Client: What is the target, and where does the binder sit?

Consultant: It is a PadR-family DNA-binding transcriptional regulator from Actinomycetes. The site combines helices, loops and strands near its N-terminus with a helix-and-loop stretch much further along the chain.

Client: Here is the target sequence: MPKQRKVGNLLALAVLSVLTQRPMHPYEMATTLRSWGKDQDMEIKWGSFYTVIRNMERHDLIEAVENIRAGRRPERTVYRITDAGRAELIDWARELVSTPEPEHPRFRAGLSVLAALHPDEATALLRRRLDLLEQGVRAARDTLAEHRREIPRLFLVESEYDLAIREAEAAWVRALLTELTDGSYPGLDDWRAHHERSDPTQ

And here is the starting antibody Fv: VH: EVQLQQSGTVLARPGASVKMSCEASGYDFTGYEFHWVKQRPGQGLEWIGAISPESGYASYIQKFKGKAKLTAVTSTTSVYMELSSLTNEDSAVYYCTLVEERKKDQYWGQGTLVTVSA VL: EIVLTQSPVTLSVTPGDSVSLSCRASRDVILFLHWFQQTSHESPRLLIKYAYILMSGIPSRFSGSGSGTDFTLSINSVETEDFGMYFCQQSNEYERTFGGGTKLEIK

Structure prediction before any mutation:
């Protein structure tokens, strides 16, 4: 069971992490996260983002800088991390690194209903997926190689993990496509026949 | 080419104030901050503080709070440092530096010599 | 405030010697330790970032090692242009600090 946190949105974790570097207003926080390549793990919805920031301030994880305020609007207020925020960041990191939680990728859900598609259609769609995956793997591989020359590997470990997962998915999809295209997939003939039955009364 | 140009040598009396400038040219400085560093003759480097040109927020090491004031002009790539209540201890070369914090790409100005004498 | 202690204060060597400069932090700075060089009347320049990563254009005779609190800058086969001051700096906190420096001078 995950530890119950006063602010449990993972966006709060990202905010804590960038604010260890220096005080920032919310736009700087978002820009910094994008420049670190962390925006791919979250879709920033600005209304939700400001709500998370206000909750973090209410719970003393971050605080407004005393002499820089933009009419009490959080989007223009500069925040700094508090000692409580630093402690929360460490405790939260310990939990996330040590305690696996179930993840439910959308692709897995698609696979669970794959039989609803004609096998020729499923094959074409998986090939399109593989093409997109291979494009993404090449791009991620190139970016990671460039960053490794400039940034310690320790600070790129999540990028290495993401690449490894993408490569594994591509390899798995490629193997499945091979079975579908060479006819060796068990039950393929029955799957095809199910979808190709015609109504003789027409 | 990126360049930082600092203002010229300052001769000042004890108790006065001095304001020095640092202007960056060359390209887009998104993600960069200006840092200021003091070096007395025969001494090491002391970090004074940093300012974000986007927000104007400045932070200082404790020793320089109340002594140094950093400001930025939002319409240019210029930053300023004002030193107040000058003493002999403030006689030094003051460097500005422009730093991208993750890759540590950085540029250094030529330094501004400040001499405080009676 | 994180205090950085550099040793030795002065290191006298002949060109071609190999040397090691030490920097010790009063608190754990992980890999947020950087090495600067200042030769003659020039501004400091960054040699090594994050303890061990050479900046672009820095000769491979320079190397860095260490993590946490104990860090080393090594120069294999010192050349005449290497004489000058060397400073470590930490960036583990937004309040940066520098070490007191090591002077590398010709014997």
């Amino acid at each position: 069971m995950p530890k119950q946190r006063k602010v449990g949105n993972l966006l709060a974790l990202a905010v804590l992490s960038v604010l260890t570097q220096r005080p920032m207003h919310p736009y700087e926080m978002a820009t910094t996260l994008r420049s670190w390549g962390k925006d791919q793990d979250m879709e920033i919805k600005w209304g939700s983002f400001y709500t998370v920031i206000r909750n973090m301030e209410r719970h003393d994880l971050i605080e407004a800088v005393e002499n820089i305020r933009a009419g009490r609007r959080p989007e223009r207020t500069v925040y700094r991390i508090t000692d409580a925020g630093r402690a929360e960041l460490i405790d939260w990191a310990r939990e996330l690194v040590s305690t696996p939680e179930p993840e439910h990728p959308r692709f897995r859900a698609g696979l669970s209903v794959l039989a609803a598609l004609h096998p020729d259609e499923a094959t074409a769609l998986l090939r399109r997926r593989l093409d997109l995956l291979e494009q993404g793997v090449r791009a991620a591989r190139d970016t990671l190689a460039e960053h490794r020359r400039e940034i310690p590997r320790l600070f790129l470990v999540e990028s290495e993990y993401d690449l490894a997962i993408r490569e594994a998915e591509a390899a798995w999809v490629r193997a499945l496509l091979t079975e579908l295209t060479d006819g060796s997939y068990p039950g393929l003939d029955d799957w095809r026949a199910h979808h190709e039955r015609s109504d003789p009364t027409q | 080419e990126v360049q930082l140009q600092q203002s010229g040598t300052v001769l000042a009396r004890p108790g006065a104030s001095v304001k020095m400038s640092c202007e960056a040219s060359g390209y887009d400085f998104t993600g960069y901050e200006f840092h200021w560093v003091k070096q007395r003759p025969g001494q090491g480097l002391e970090w004074i503080g940093a300012i974000s040109p986007e927000s104007g927020y400045a932070s200082y090491i404790q020793k320089f709070k109340g002594k140094a004031k950093l400001t930025a002009v939002t319409s240019t790539t210029s930053v300023y440092m004002e030193l107040s209540s000058l003493t002999n201890e403030d006689s030094a070369v003051y460097y500005c530096t422009l730093v991208e914090e993750r890759k540590k790409d950085q540029y250094w100005g030529q330094g501004t010599l400040v001499t405080v004498s009676a | 405030e994180i205090v950085l202690t550099q040793s030795p204060v002065t290191l006298s060597v002949t060109p071609g010697d190999s040397v090691s400069l030490s920097c010790r932090a009063s608190r754990d700075v992980i890999l947020f330790l950087h090495w600067f060089q200042q030769t003659s009347h020039e501004s400091p320049r960054l040699l090594i970032k994050y303890a061990y990563i050479l900046m672009s254009g820095i000769p491979s005779r320079f190397s860095g090692s260490g993590s946490g609190t104990d860090f080393t800058l090594s120069i294999n086969s010192v050349e005449t242009e290497d004489f000058g001051m060397y400073f470590c700096q930490q960036s583990n906190e937004y309040e940066r600090t520098f070490g007191g420096g090591t002077k590398l001078e010709i014997k």

Consultant: All the structures and binding outcomes here come from computation rather than measurement. Numbering is sequential along each chain. Binder residues carry VH or VL, and the template is the best design so far.

Client: Where does the variant with VH Tyr57 to Glu and VH Lys103 to Leu land relative to the template?

Consultant: Far below it in predicted binding. VH Tyr57, in CDR-H2, lies against target Pro23, Val65, Ile68 and Val78, while VH Lys103, in CDR-H3, meets target Glu150. The variant has no reliable pose. A charge on that greasy patch and a lost charge beside Glu150 could each hurt.

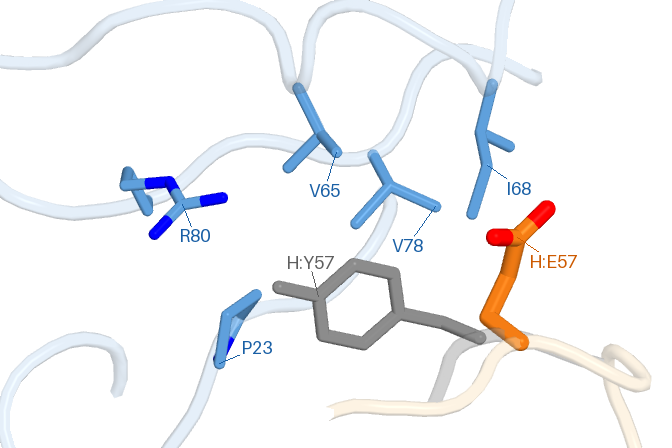
VH Tyr57 to Glu, overlaid on the template's pose near target Pro23, Val65, Ile68 and Val78, with the old side chain gray, the new orange and the target blue. These views use one predicted model apiece and draw its polar contacts as dashes; a bond that most other predictions lack is treated as absent in the text.

Client: Following VH Ser52 to Ala and VH Tyr57 to Arg, how does binding compare?

Consultant: It is predicted to be much worse, with no trustworthy placement. Alanine cannot make the hydrogen bond from VH Ser52 to target Glu28, and arginine brings charge to the hydrophobic patch. This pair cannot separate the effects.

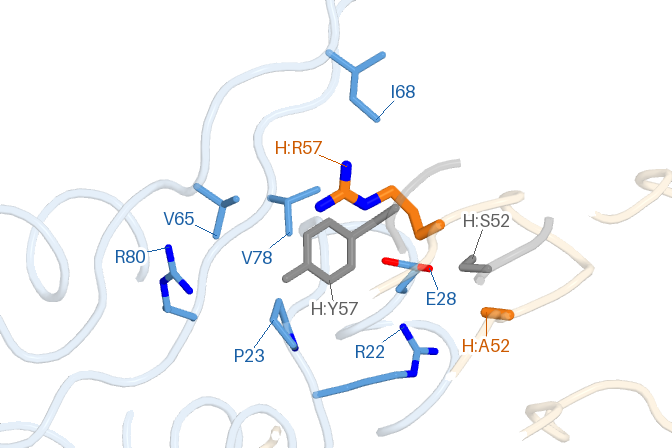
VH Ser52 to Ala and VH Tyr57 to Arg, near target Pro23, Glu28, Val65 and Val78.

Client: How do you rate VL Leu31 to Ile with VL Arg96 to Phe?

Consultant: Negative for predicted affinity. VL Leu31, in CDR-L1, rests on target Pro152 and Leu154, while VL Arg96, in CDR-L3, only grazes target Gln21. The variant's pose is too uncertain to explain the loss.

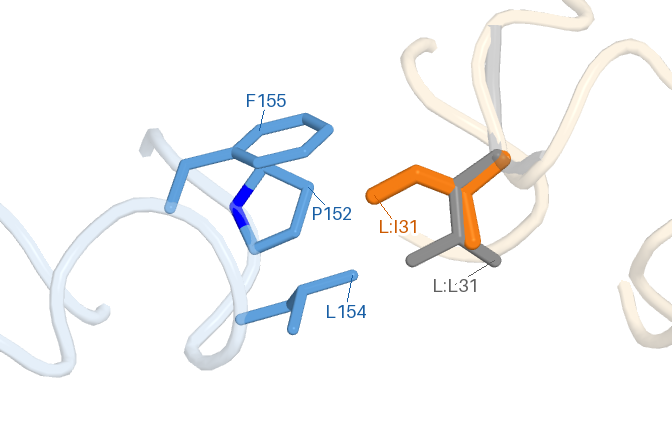
VL Leu31 to Ile, overlaid on the template's pose beside target Pro152, Leu154 and Phe155.

Client: Does VH Tyr57 to Val with VH Arg102 to Trp weaken the interaction?

Consultant: Yes, greatly, in the prediction, and no dependable pose emerges. VH Arg102, in CDR-H3, lies against target Trp36 and Ile151 and hydrogen-bonds to the Phe155 backbone. Rigid tryptophan may fit poorly there, or valine may be too short to replace the ring.

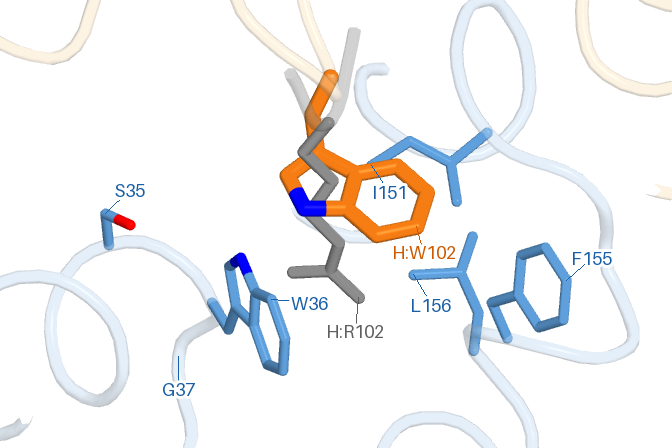
VH Arg102 to Trp, overlaid on the template's pose near target Trp36, Ile151 and Phe155.

Client: Describe how the VL Tyr52 to Val variant binds.

Consultant: About as the template does, by prediction. This CDR-L2 tyrosine touches target Pro152, whereas valine makes no lasting contact. The ring seems dispensable, perhaps because VL Tyr50 and VL Ile53 also cover that proline.

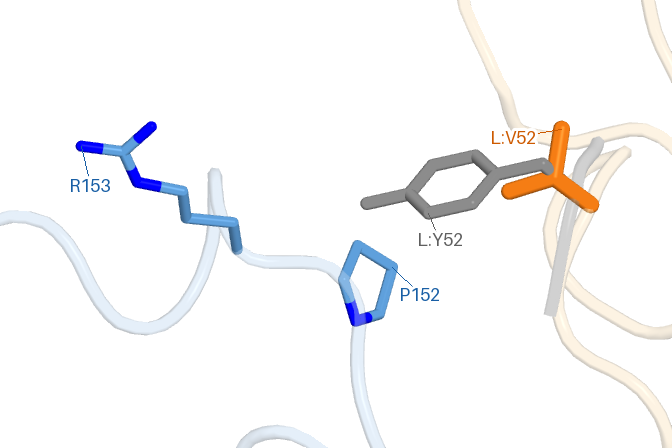
VL Tyr52 to Val, beside target Pro152 and Arg153.

Client: Where does VH Tyr57 to Phe with VL Phe32 to Leu land?

Consultant: On par in predicted binding. The new phenylalanine keeps target Pro23, Val65 and Val78, though not Ile68, while the leucine gives up target Phe155. The pose shifts, breaking the VH Glu33 salt bridge to target Arg22 and the VL Tyr52 contact with Pro152. I infer that the ring at VH 57 matters more than its hydroxyl.

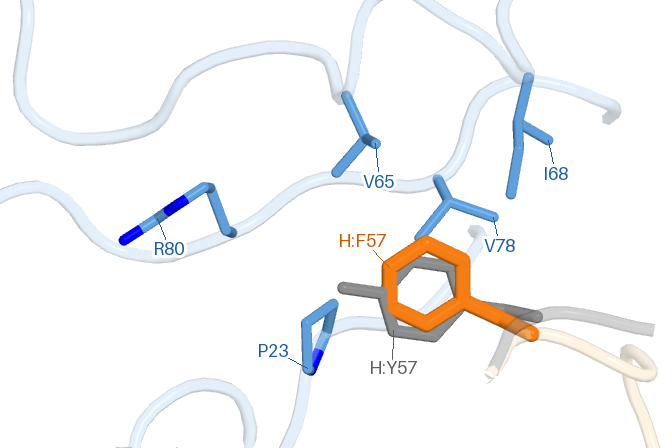
VH Tyr57 to Phe, near target Pro23, Val65, Ile68 and Val78.

Client: Following VH Arg102 to Lys and VL Leu31 to Gly, how does the binder fare?

Consultant: It is expected to bind worse. Lysine keeps target Trp36 but loses Ile151 and the Phe155 backbone bond, and glycine abandons target Pro152 and Leu154. The binder shifts, bringing VH Glu54 against target Tyr27 and easing the like-charge pairing of VH Asp105 with target Glu150. Lost packing from either change could outweigh those gains.

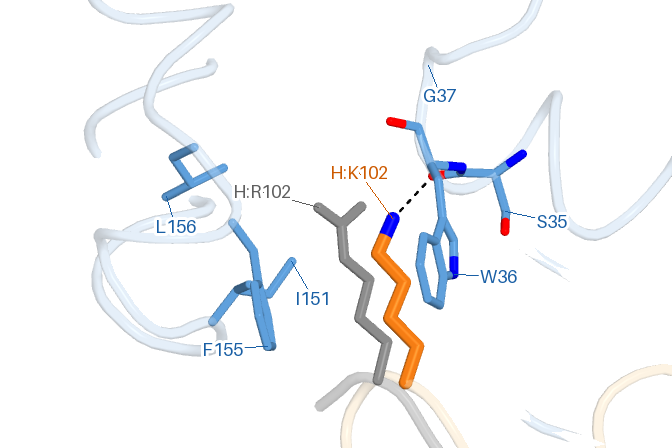
VH Arg102 to Lys, near target Trp36, Ile151 and Phe155.

Client: How do you rate VH Tyr57 to Lys alone?

Consultant: Strongly negative for computed affinity, with no convincing pose. This isolates the position. A flexible, charged chain probably cannot replace a flat ring across the target's proline and valines.

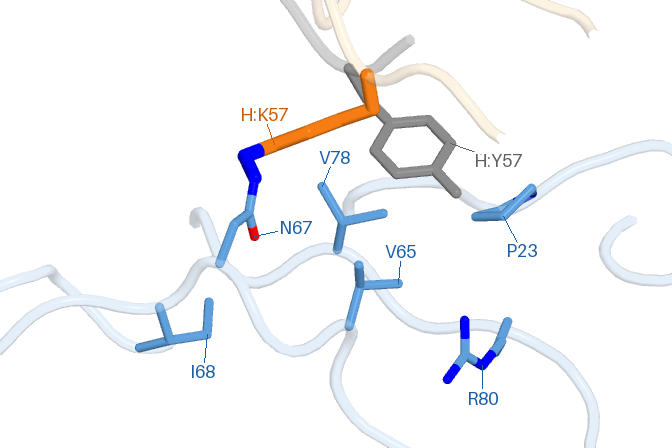
VH Tyr57 to Lys, near target Pro23, Val65, Ile68 and Val78.

Client: Does VL Ile30 to Trp weaken the interaction?

Consultant: No, predicted binding is essentially unaffected. The CDR-L1 isoleucine just brushes target Leu154, while tryptophan lies against both Leu154 and Phe155. VH Thr30, VH Glu54 and VH Ser55 also pick up contacts, and VL Tyr52 leaves target Pro152. The contacts don't explain why the extra packing brings no gain.

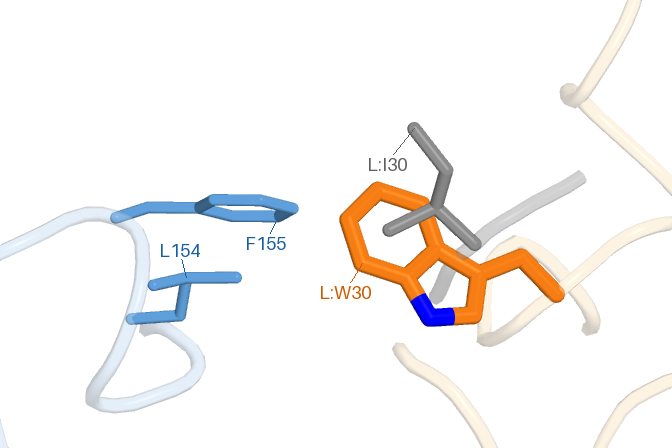
VL Ile30 to Trp, beside target Leu154 and Phe155.

Client: Describe how the VH Ser52 to Leu variant binds.

Consultant: Much like the template, according to the modelling. This CDR-H2 position trades its hydrogen bond to target Glu28 for packing against the same residue, so the bond appears replaceable.

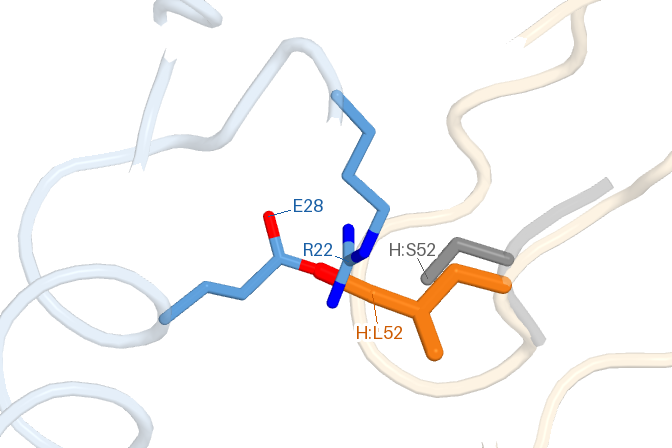
VH Ser52 to Leu, near target Arg22 and Glu28.

Client: Where does VH Phe29 to Ile land?

Consultant: Level with the template in predicted binding. Neither side chain at this CDR-H1 position keeps contact with the target, which probably explains the tolerance.

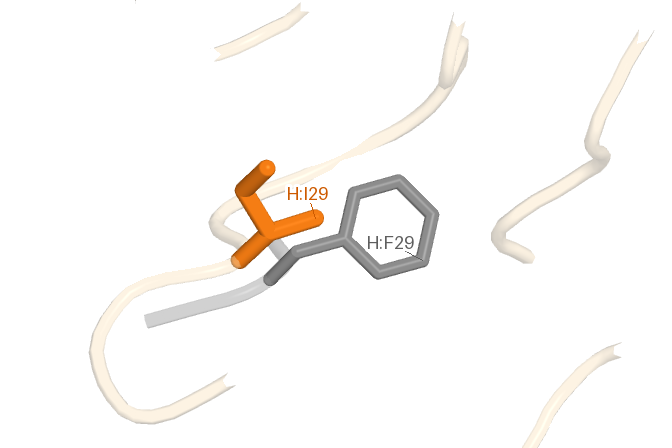
VH Phe29 to Ile, with no target residue close enough to draw.

Client: Following VH Tyr57 to Arg alone, how does binding compare?

Consultant: It is predicted to be far worse, with no reliable pose to replace the tyrosine's fit on the hydrophobic patch. This change could therefore account for the earlier loss alongside VH Ser52 to Ala. Like lysine, arginine seems ill suited to that nonpolar surface.

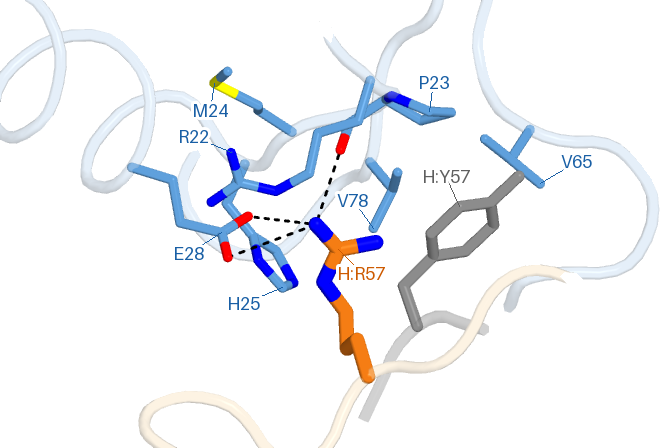
VH Tyr57 to Arg, near target Pro23, Val65 and Val78.

Client: How do you rate VH Thr30 to Val with VH Glu54 to Met?

Consultant: Positive for predicted affinity, and this variant becomes the template. In CDR-H1, threonine has no steady contact, but valine meets target Thr31. In CDR-H2, glutamate sits near the like-charged target Glu28, whereas neutral methionine packs against Tyr27 and Glu28. VH Ser55 gains target His25, and VL Tyr52 loses Pro152. Less repulsion and more packing are plausible causes, but neither change can take the credit alone.

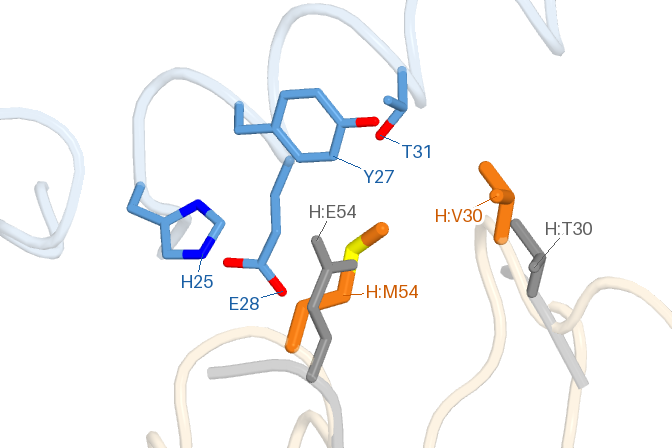
VH Thr30 to Val and VH Glu54 to Met, near target His25, Tyr27, Glu28 and Thr31.

Client: Does VH Arg102 to Lys with VL Leu31 to Ile weaken the interaction?

Consultant: Yes, it is predicted to be weaker than the new template. Lysine again keeps target Trp36 while losing Ile151 and the Phe155 backbone bond. Isoleucine actually sits on target Pro152, which leucine only skims in this template. That points toward losing arginine's longer, broader side chain, though both changes have appeared only in pairs that fare worse.

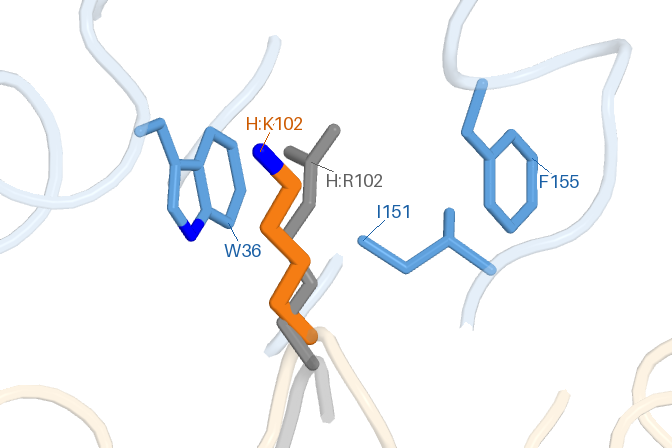
VH Arg102 to Lys, beside target Trp36, Ile151 and Phe155.

Client: Describe how the VH Glu101 to Met variant binds.

Consultant: More tightly, by prediction, so the change is kept. The CDR-H3 glutamate hardly reaches target Gln21 in the template, while methionine settles against Met24 and Trp36, nonpolar partners that likely suit it. VL Tyr52 regains target Pro152. VH Arg102 loses its Phe155 backbone bond, so that bond appears not to be essential.

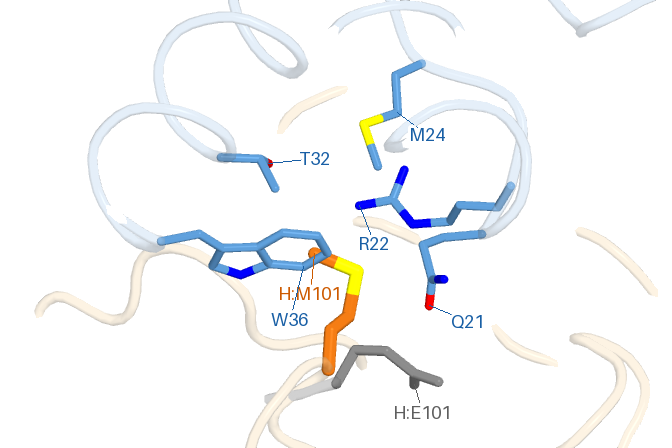
VH Glu101 to Met, near target Gln21, Met24 and Trp36.

Client: Which design is best overall?

Consultant: That last variant, carrying VH Thr30 to Val, VH Glu54 to Met and VH Glu101 to Met. It is predicted to bind far better than the start, with moderate confidence in the modelled interface. Its sequence is: VH: EVQLQQSGTVLARPGASVKMSCEASGYDFVGYEFHWVKQRPGQGLEWIGAISPMSGYASYIQKFKGKAKLTAVTSTTSVYMELSSLTNEDSAVYYCTLVEMRKKDQYWGQGTLVTVSA VL: EIVLTQSPVTLSVTPGDSVSLSCRASRDVILFLHWFQQTSHESPRLLIKYAYILMSGIPSRFSGSGSGTDFTLSINSVETEDFGMYFCQQSNEYERTFGGGTKLEIK

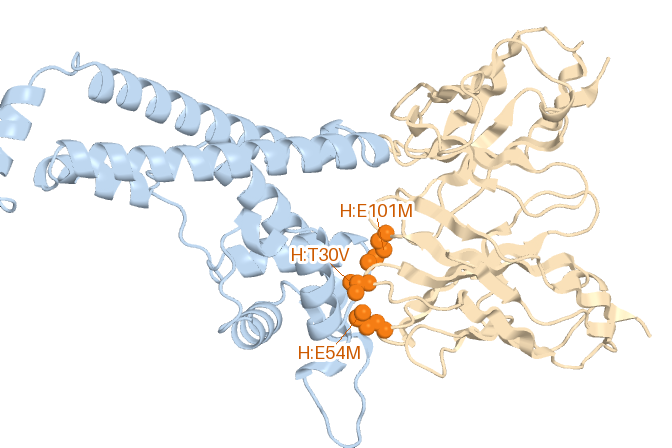
The final complex, with the target pale blue, the binder pale orange and side chains that differ from the start as orange spheres.

Client: What does this target want from a binder?

Consultant: The predictions favor an aromatic ring at VH 57 over target Pro23, Val65 and Val78, and methionine at VH 101 against target Met24 and Trp36. They favor the nonpolar pair VH Val30 and VH Met54 along target Tyr27, Glu28 and Thr31. More tentatively, they favor keeping arginine at VH 102, spanning target Trp36 and Ile151.

VL Tyr50 and VL Ile53 cover target Pro152, and VL Lys49 forms a salt bridge with target Glu150, though no variant tests them. VH 29, VH 52, VL 30 and VL 52 tolerate the changes tried, without predicted gain. The predictions argue most strongly against charge at VH 57, and also disfavor glutamate at VH 101 and, less certainly, at VH 54 beside the target's own Glu28.